A surface rich in proline and valine offers an antibody few side chains to hydrogen-bond with, so much of the grip must come from nonpolar fit and exposed backbone. This site on the energy transducer TonB from Xanthomonadaceae posed that problem across a long N-terminal loop and the neighboring strands.

Target sequence: APAAPGETLAPGDVPVPIPGQTPAPEYPPAAMRSGDQGTVLVRVEVGADGVPTSVEVAQRSGSRDLDRAAVNAVRQWRFQPAQRDGQAVAGAVTVPIDFKMR

Starting antibody Fv: VH: EVQLVQSGAEVKKPGSSVKVSCKASGGTFGYYTISWVRQAPGQGLEWMGGILLIFGAENYAQKFQGRVTITADESTSTAYMELSSLRSEDTAVYYCARNFWLSLELTSWGQGTLVTVSS VL: NFMLTQPHSVSESPGKTVTISCTRSSGSIGSKYVYWYQQRPGSAPTTVIYRNSAHASGVPDRFSGSIDSSSNSASLTISGLKTEDEADYYCQSGDPYLNFLVFGGGTKLTVL

In silico complex, binder last:
Amino acid sequence: APAAPGETLAPGDVPVPIPGQTPAPEYPPAAMRSGDQGTVLVRVEVGADGVPTSVEVAQRSGSRDLDRAAVNAVRQWRFQPAQRDGQAVAGAVTVPIDFKMR
Amino acid sequence: EVQLVQSGAEVKKPGSSVKVSCKASGGTFGYYTISWVRQAPGQGLEWMGGILLIFGAENYAQKFQGRVTITADESTSTAYMELSSLRSEDTAVYYCARNFWLSLELTSWGQGTLVTVSS
Amino acid sequence: NFMLTQPHSVSESPGKTVTISCTRSSGSIGSKYVYWYQQRPGSAPTTVIYRNSAHASGVPDRFSGSIDSSSNSASLTISGLKTEDEADYYCQSGDPYLNFLVFGGGTKLTVL
Repeated sequence: APAAPGETLAPGDVPVPIPGQTPAPEYPPAAMRSGDQGTVLVRVEVGADGVPTSVEVAQRSGSRDLDRAAVNAVRQWRFQPAQRDGQAVAGAVTVPIDFKMR
Repeated sequence: EVQLVQSGAEVKKPGSSVKVSCKASGGTFGYYTISWVRQAPGQGLEWMGGILLIFGAENYAQKFQGRVTITADESTSTAYMELSSLRSEDTAVYYCARNFWLSLELTSWGQGTLVTVSS
Repeated sequence: NFMLTQPHSVSESPGKTVTISCTRSSGSIGSKYVYWYQQRPGSAPTTVIYRNSAHASGVPDRFSGSIDSSSNSASLTISGLKTEDEADYYCQSGDPYLNFLVFGGGTKLTVL
């Protein structure tokens, strides 16, 4: 049977990126020349201090260059950590990184 | 509870544009997707597009691609939907609604804005 | 993307049970959560079922949601029908990561 979607439904259940502390990925020049576009889903494990401890591709965009750029950017992000009983705890979240050209 | 308050009803001529606002009160704006959903008289709900502020990402239903622009101003907690090249078929009530960005549930809905397109 | 198909209308007598179907056109119905909304004339929709089967606050136990993988559909079942249940009902799904939502066409429930 297919797996049910995740159980993540409120801001405190998972780490959430802090606005202003989510530097955008650099569009790779080779990907730009090839016209590569798409969305990378990036799974991030985040410590109780809000710092990523693991950053991996959860769903590929179809372009290795875009996937790598997304991971590199997300490693620089900072998160409000997950909460349990009012205490910051380690958690994980999957974030979408969208690459579109005009 | 979060309230979404929309701008008032509008009467527009074919070929013009309309821009509807949606101001959120309570809670942080950036953790949410603001979607725009319309409903023509006697018809069903139709998702037009949405904006996920924290990632600066917007997406549109294919039917509206090229005619709809959704933006947001985090400083005023206001989202906007602009629909251009209006036709009589665009007459509808336009709702904004929001969900936590990792959920599909539209937990808060605006009161709706009637846009009437007539000559 | 996919479509969700609902019957245009259903009707049943007070005290009886009605089921409203929501069939997904492509991909598995179980791959994303399904939500159900009730809408009365002149009002915005309100959630009755979220995450396939969970009740929104204040929703009576006689409302239930389910998923059927074999027919690739979701269902809203209302038992012990009351006249106040007369409304339009919409199923909804989508993808929160790809930032899109899909509504079913809506079902008008008449309680005779």

All structures here were computer models, and the binding effects were predicted from them, not measured. Numbering runs sequentially along each chain. Antibody residues are marked VH or VL, and unmarked residues are TonB's. Each design was compared with the baseline, the best sequence up to that point.

## Design 1: CDR-H2 and framework

VH F55->N with VL Y50->R scored above the start and became the baseline. The phenylalanine had rested against TonB's P17, W77, V95 and P96, whereas asparagine only grazed P96. Neither residue at VL 50 made steady contact, so the swapped positions did not explain the gain. Elsewhere, VH L102 reached P96 and VL Y97 hydrogen-bonded to the G6 backbone.

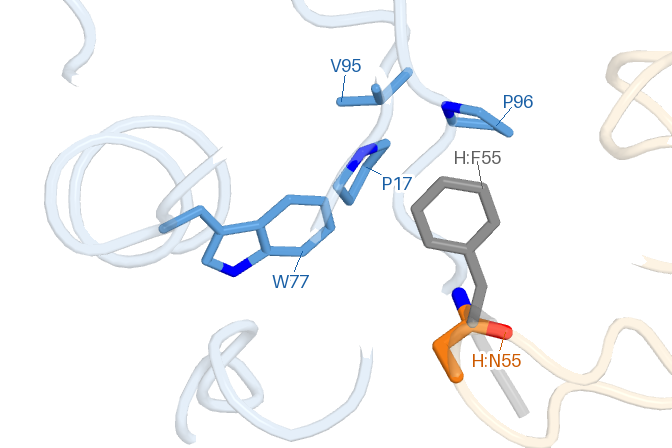
VH F55->N, with the old side chain gray, the new one orange, and TonB's P17, W77, V95 and P96 blue. The close-ups each come from a single predicted structure, whose polar contacts are dashed; a bond that most other predictions lack is treated as absent in the text.

## Design 2: Within CDR-H3

Pairing VH F100->I with VH L102->H was computed to be highly unfavorable. VH F100 had covered T8, A10 and P11, while VH L102 had shared a backbone hydrogen bond with T8. The variant could not be placed reliably, leaving its contacts unknown.

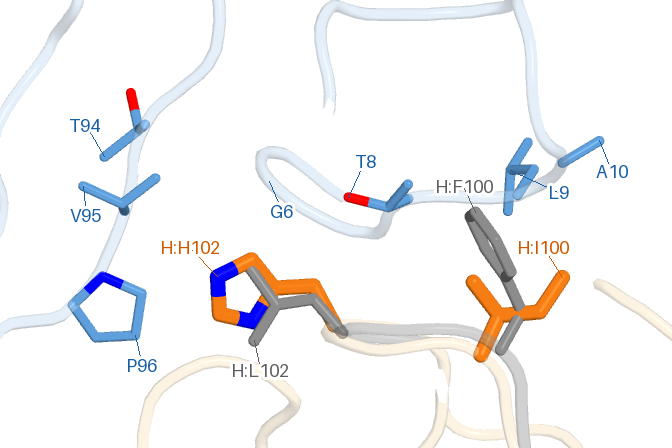
VH L102->H and VH F100->I, overlaid on the baseline pose near T8, A10 and P96.

## Design 3: CDR-H3 and CDR-L1

With VH F100->V, VL S31->W and VL Y33->R, the modelled interface deteriorated sharply. No dependable binding geometry emerged. Removing the rings of VH F100 and VL Y33, the latter from A4, E7 and L9, may have cost too much nonpolar contact.

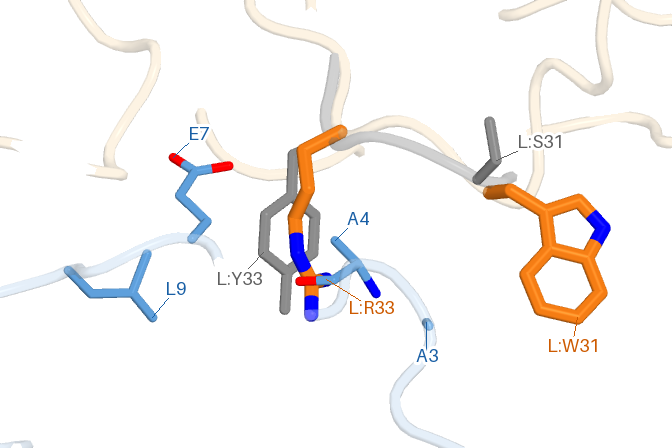
VL Y33->R and VL S31->W, overlaid on the baseline pose near A4, E7 and L9.

## Design 4: Across three loops

VH Y31->H, VH W101->M and VL L98->Q together scored far below the baseline, with no trustworthy pose. VL L98 had lacked steady contact, so suspicion fell on the aromatics: VH Y31 had met V16 and P19, and VH W101 had spanned T8, P17, V93 and V95.

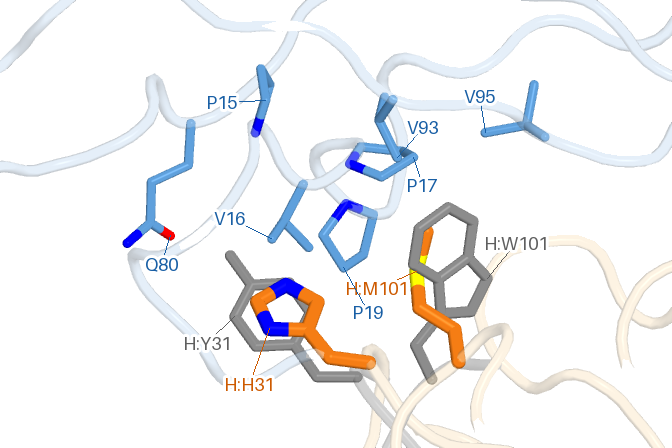
VH W101->M and VH Y31->H beside V16, P17, P19, V93 and V95.

## Design 5: A charge reversal

Combining VH N55->Y, VL R51->D and VL Y97->F was predicted to destabilize the complex severely. VL R51 had leaned on L9, and VL Y97 had bonded to the G6 backbone. The new arrangement was too uncertain to apportion blame.

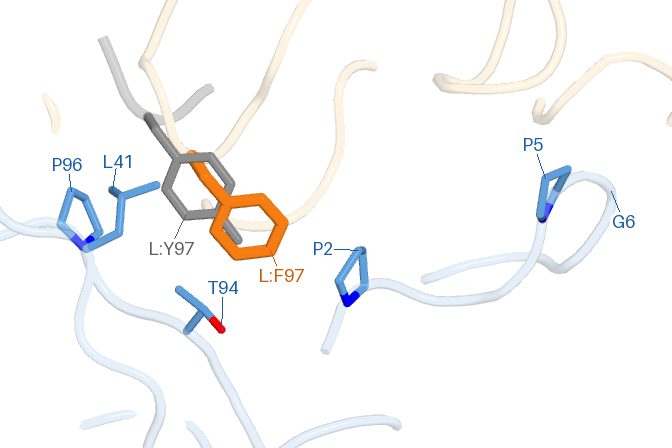
VL Y97->F near G6, L41, T94 and P96.

## Design 6: Proline in CDR-H2

The variant carrying VH L53->P, VH I54->L and VL Y97->F was expected to be a weaker binder. VH 53 still made no steady contact, and VH 54 kept P17 but lost P19. Lacking the hydroxyl, VL F97 held L41 and T94 but gave up the G6 hydrogen bond, along with contact to P96.

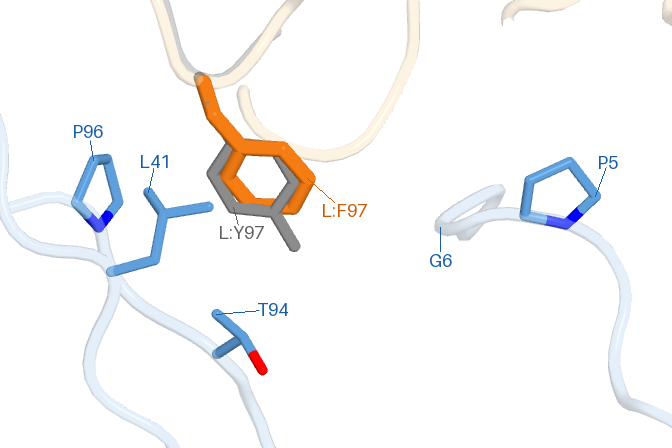
VL Y97->F alongside G6, L41, T94 and P96.

## Design 7: Methionine and added charges

VH I54->M, VH L104->R and VL S31->D were computed to be strongly unfavorable. The antibody shifted, VH 54 lost P19, and VL 31 left A4 and P5. Backbone hydrogen bonds from VH 104 to E7 and VH L102 to T8 vanished, suggesting a looser hold on TonB's loop.

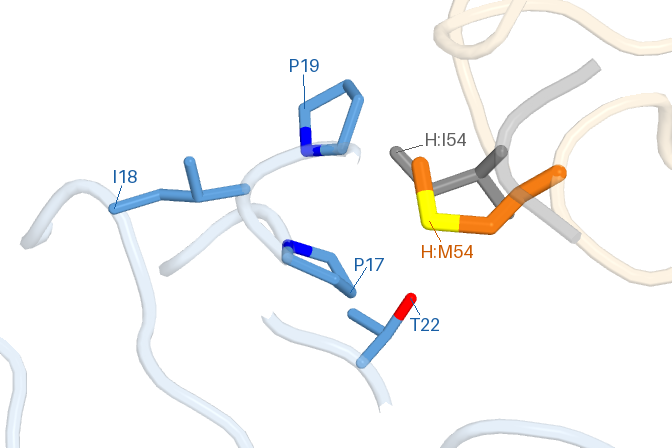
VH I54->M next to P17, I18 and P19.

## Design 8: Lysine, isoleucine, arginine

The modelled interface deteriorated with VH G30->K, VH L104->I and VL Y33->R. In a shifted pose the lysine settled against P19, but the arginine merely brushed P5 and G6, whereas tyrosine had covered A4, E7 and L9. CDR-H3 again lost its hydrogen bonds to E7 and T8.

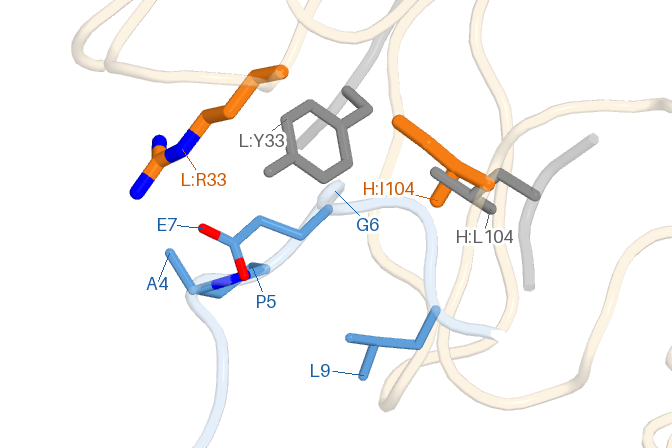
VL Y33->R and VH L104->I near A4, G6, E7 and L9.

## Design 9: Glutamine, isoleucine, tyrosine

VH E58->Q, VH L102->I and VL P96->Y gave what was expected to be a much weaker binder, with no settled placement. VH E58 and VH L102 had made backbone hydrogen bonds with K100 and T8. VL P96 had hardly met TonB, though replacing a rigid proline could have reshaped its loop.

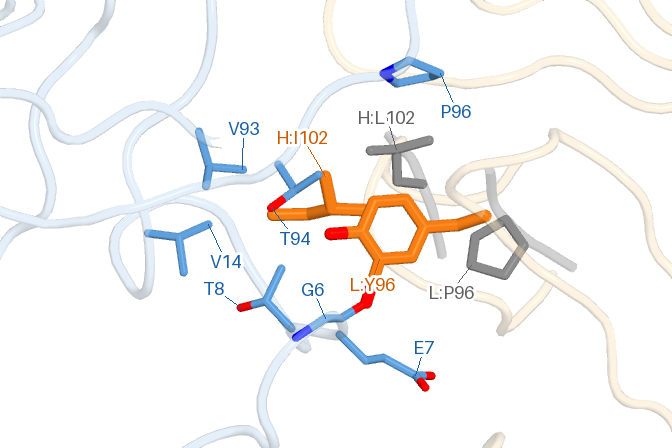
VH L102->I and VL P96->Y beside TonB's G6, E7, T8 and P96.

## Design 10: Neighbors in CDR-H3

The adjacent swaps VH L102->Q and VH S103->Y scored far below the baseline. The serine had skimmed E7 and T8, so a bulky tyrosine may have crowded that spot, although the variant's pose was too doubtful to tell.

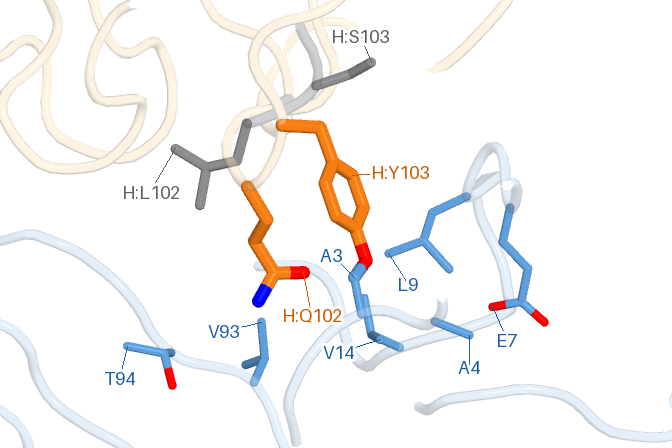
VH L102->Q and VH S103->Y near E7, L9, V93 and T94.

## Design 11: Aromatic to aliphatic

VH W101->L plus VL Y33->I was predicted to destabilize the complex greatly, and no clear binding mode remained. The tryptophan had linked TonB's loop to V93 and V95, and the tyrosine had lain along that loop. Smaller side chains plausibly lacked the reach.

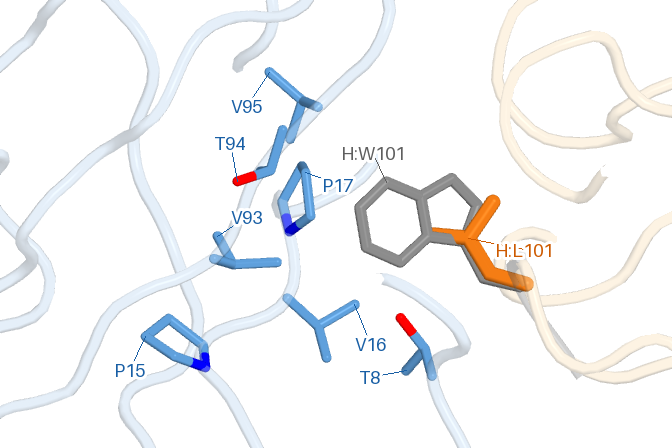
VH W101->L, overlaid on the baseline pose near T8, P17, V93 and V95.

## Design 12: Both CDR3 loops

Together, VH N99->G, VH E105->Y and VL Y97->F were computed to be very unfavorable, with no reliable pose. The two VH residues had made little or no contact, so glycine's flexibility or tyrosine's bulk may have disturbed CDR-H3 itself.

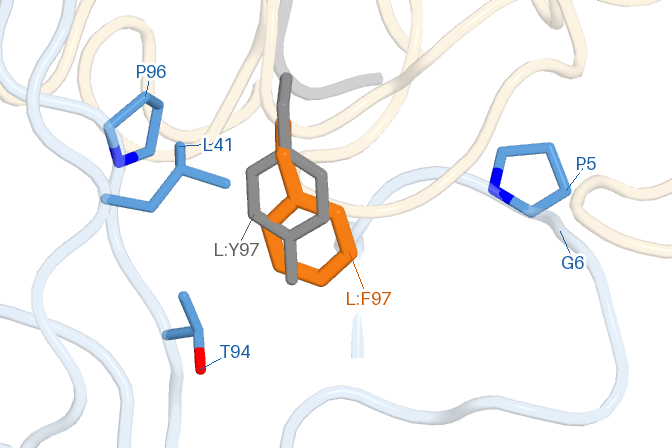
VL Y97->F with G6, L41, T94 and P96.

## Design 13: Glutamate in CDR-H3

After VH N59->Q, VH L104->E and VL G30->L, the modelled interface deteriorated badly. None of the new residues held on to TonB in the shifted pose, and the hydrogen bonds to E7 and T8 disappeared. VH L104 had sat against E7, which may have repelled the incoming glutamate.

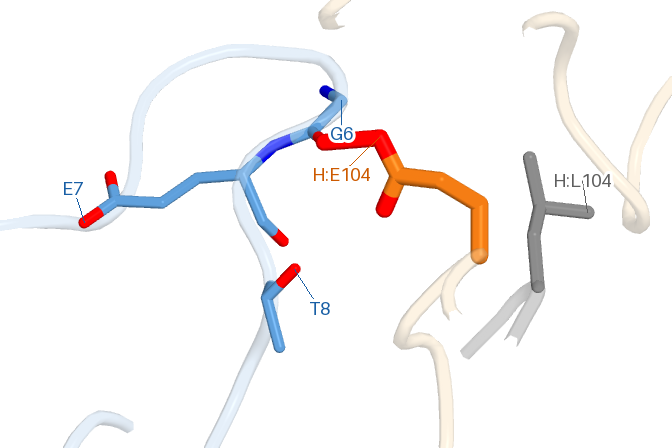
VH L104->E beside G6, E7 and T8.

## Design 14: Phenylalanines and glutamine

VH N55->F, VH L102->Q and VL Y97->F were predicted to stabilize the complex, and all were carried forward. The pose shifted, and VH F55 regained P17, W77, V95 and P96. VH 102 traded T8 and P96 for V93 and a hydrogen bond to the T94 backbone, while VL F97 kept L41 and T94. These last two swaps had appeared in lower-scoring designs, so context probably mattered.

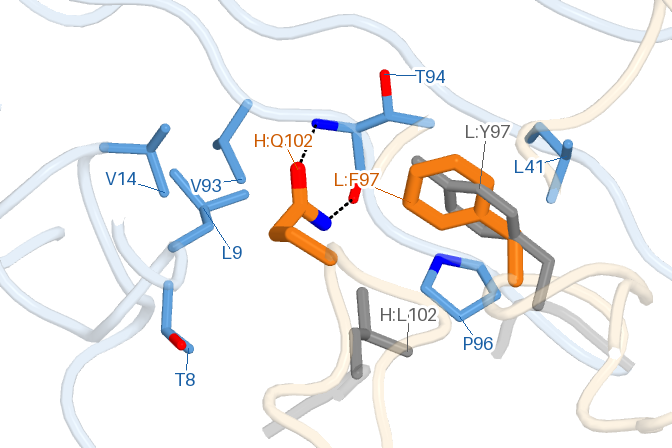
VL Y97->F and VH L102->Q near T8, L41, V93 and T94.

## Design 15: Across the VH loops

With VH G30->A, VH A57->R and VH Q102->L, the modelled interface improved, giving a new baseline. Where alanine had made no steady contact, VH R57 lay against P96 and formed a salt bridge with D98. That was the likeliest source of the gain, since VH A30 and VH L102 touched TonB only lightly, but no variant isolated it.

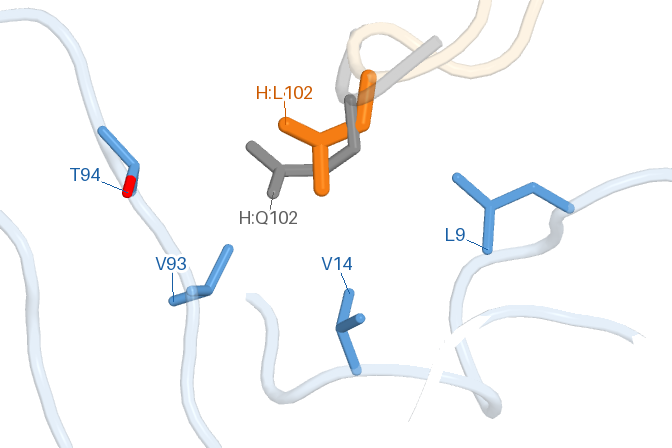
VH Q102->L among L9, V14, V93 and T94.

## Design 16: CDR-H1 and CDR-H2

VH Y31->I, VH F55->M and VH R57->D scored far below the new baseline. The pose shifted, isoleucine lost tyrosine's hydrogen bonds to Q80 and the P17 backbone, and methionine kept W77 and V95 without P17 or P96. Aspartate replaced the salt bridge with a like charge near D98, probably adding repulsion.

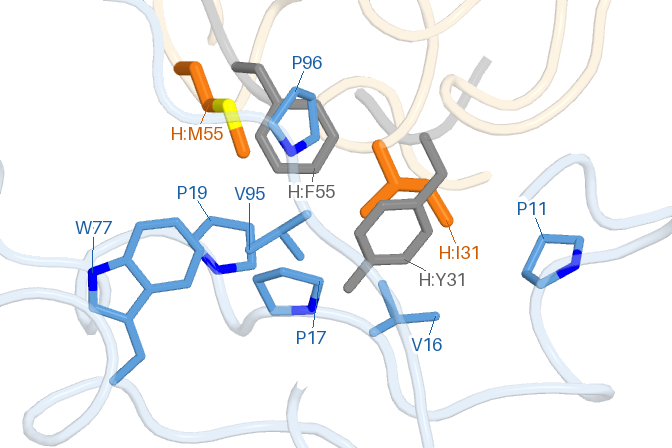
VH Y31->I and VH F55->M near P11, V16, P17, W77 and V95.

## Design 17: Branched side chains

A much weaker binder was expected from VH F55->V with VH W101->I. Both rings had covered V95 and P96. No convincing pose was found, perhaps because short, branched side chains could not fill that space.

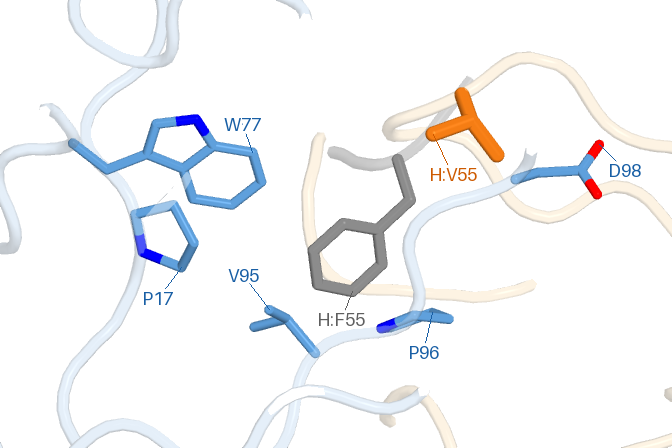
VH F55->V beside P17, W77, V95 and P96.

## What this site wants

Design 15 was the best overall and scored far above the start. Its net swaps were VH G30->A, VH A57->R, VL Y50->R and VL Y97->F.

Final Fv: VH: EVQLVQSGAEVKKPGSSVKVSCKASGGTFAYYTISWVRQAPGQGLEWMGGILLIFGRENYAQKFQGRVTITADESTSTAYMELSSLRSEDTAVYYCARNFWLSLELTSWGQGTLVTVSS VL: NFMLTQPHSVSESPGKTVTISCTRSSGSIGSKYVYWYQQRPGSAPTTVIRRNSAHASGVPDRFSGSIDSSSNSASLTISGLKTEDEADYYCQSGDPFLNFLVFGGGTKLTVL

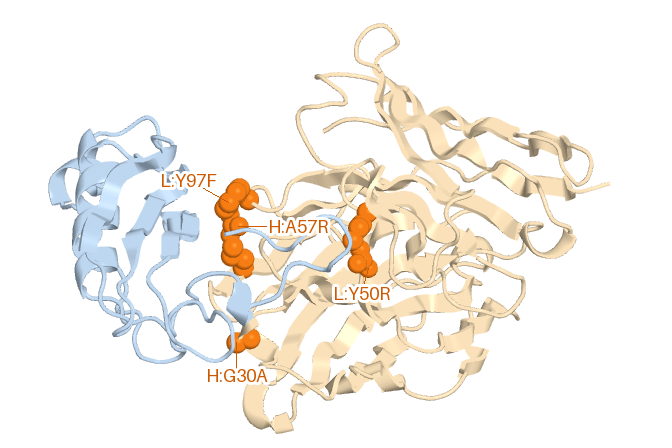
The final complex, with TonB pale blue, the antibody pale orange, and side chains that differ from the start as orange spheres.

The predictions favored large aromatics at the center: VH F100 against L9, A10, P11, V14 and V16, and VH W101 along V93 to P96. Every design replacing either scored far lower, though always alongside other swaps. VH Y31 combined a nonpolar ring with hydrogen bonding, VH I54 covered P17 and P19, and VL F97 met L41 and T94. Phenylalanine at VH 55 suited the patch around W77, although asparagine was tolerated.

Near TonB's acidic residues, the predictions favored arginine. In the final model VH R57 paired with D98, VL R50 hydrogen-bonded to T8 and the G6 backbone, and VL R51 to the backbones of A4 and E7. They argued against shrinking the CDR-H3 aromatics and, more tentatively, against removing the VL Y33 ring or placing acidic side chains at VH 57, VH 104 or VL 51.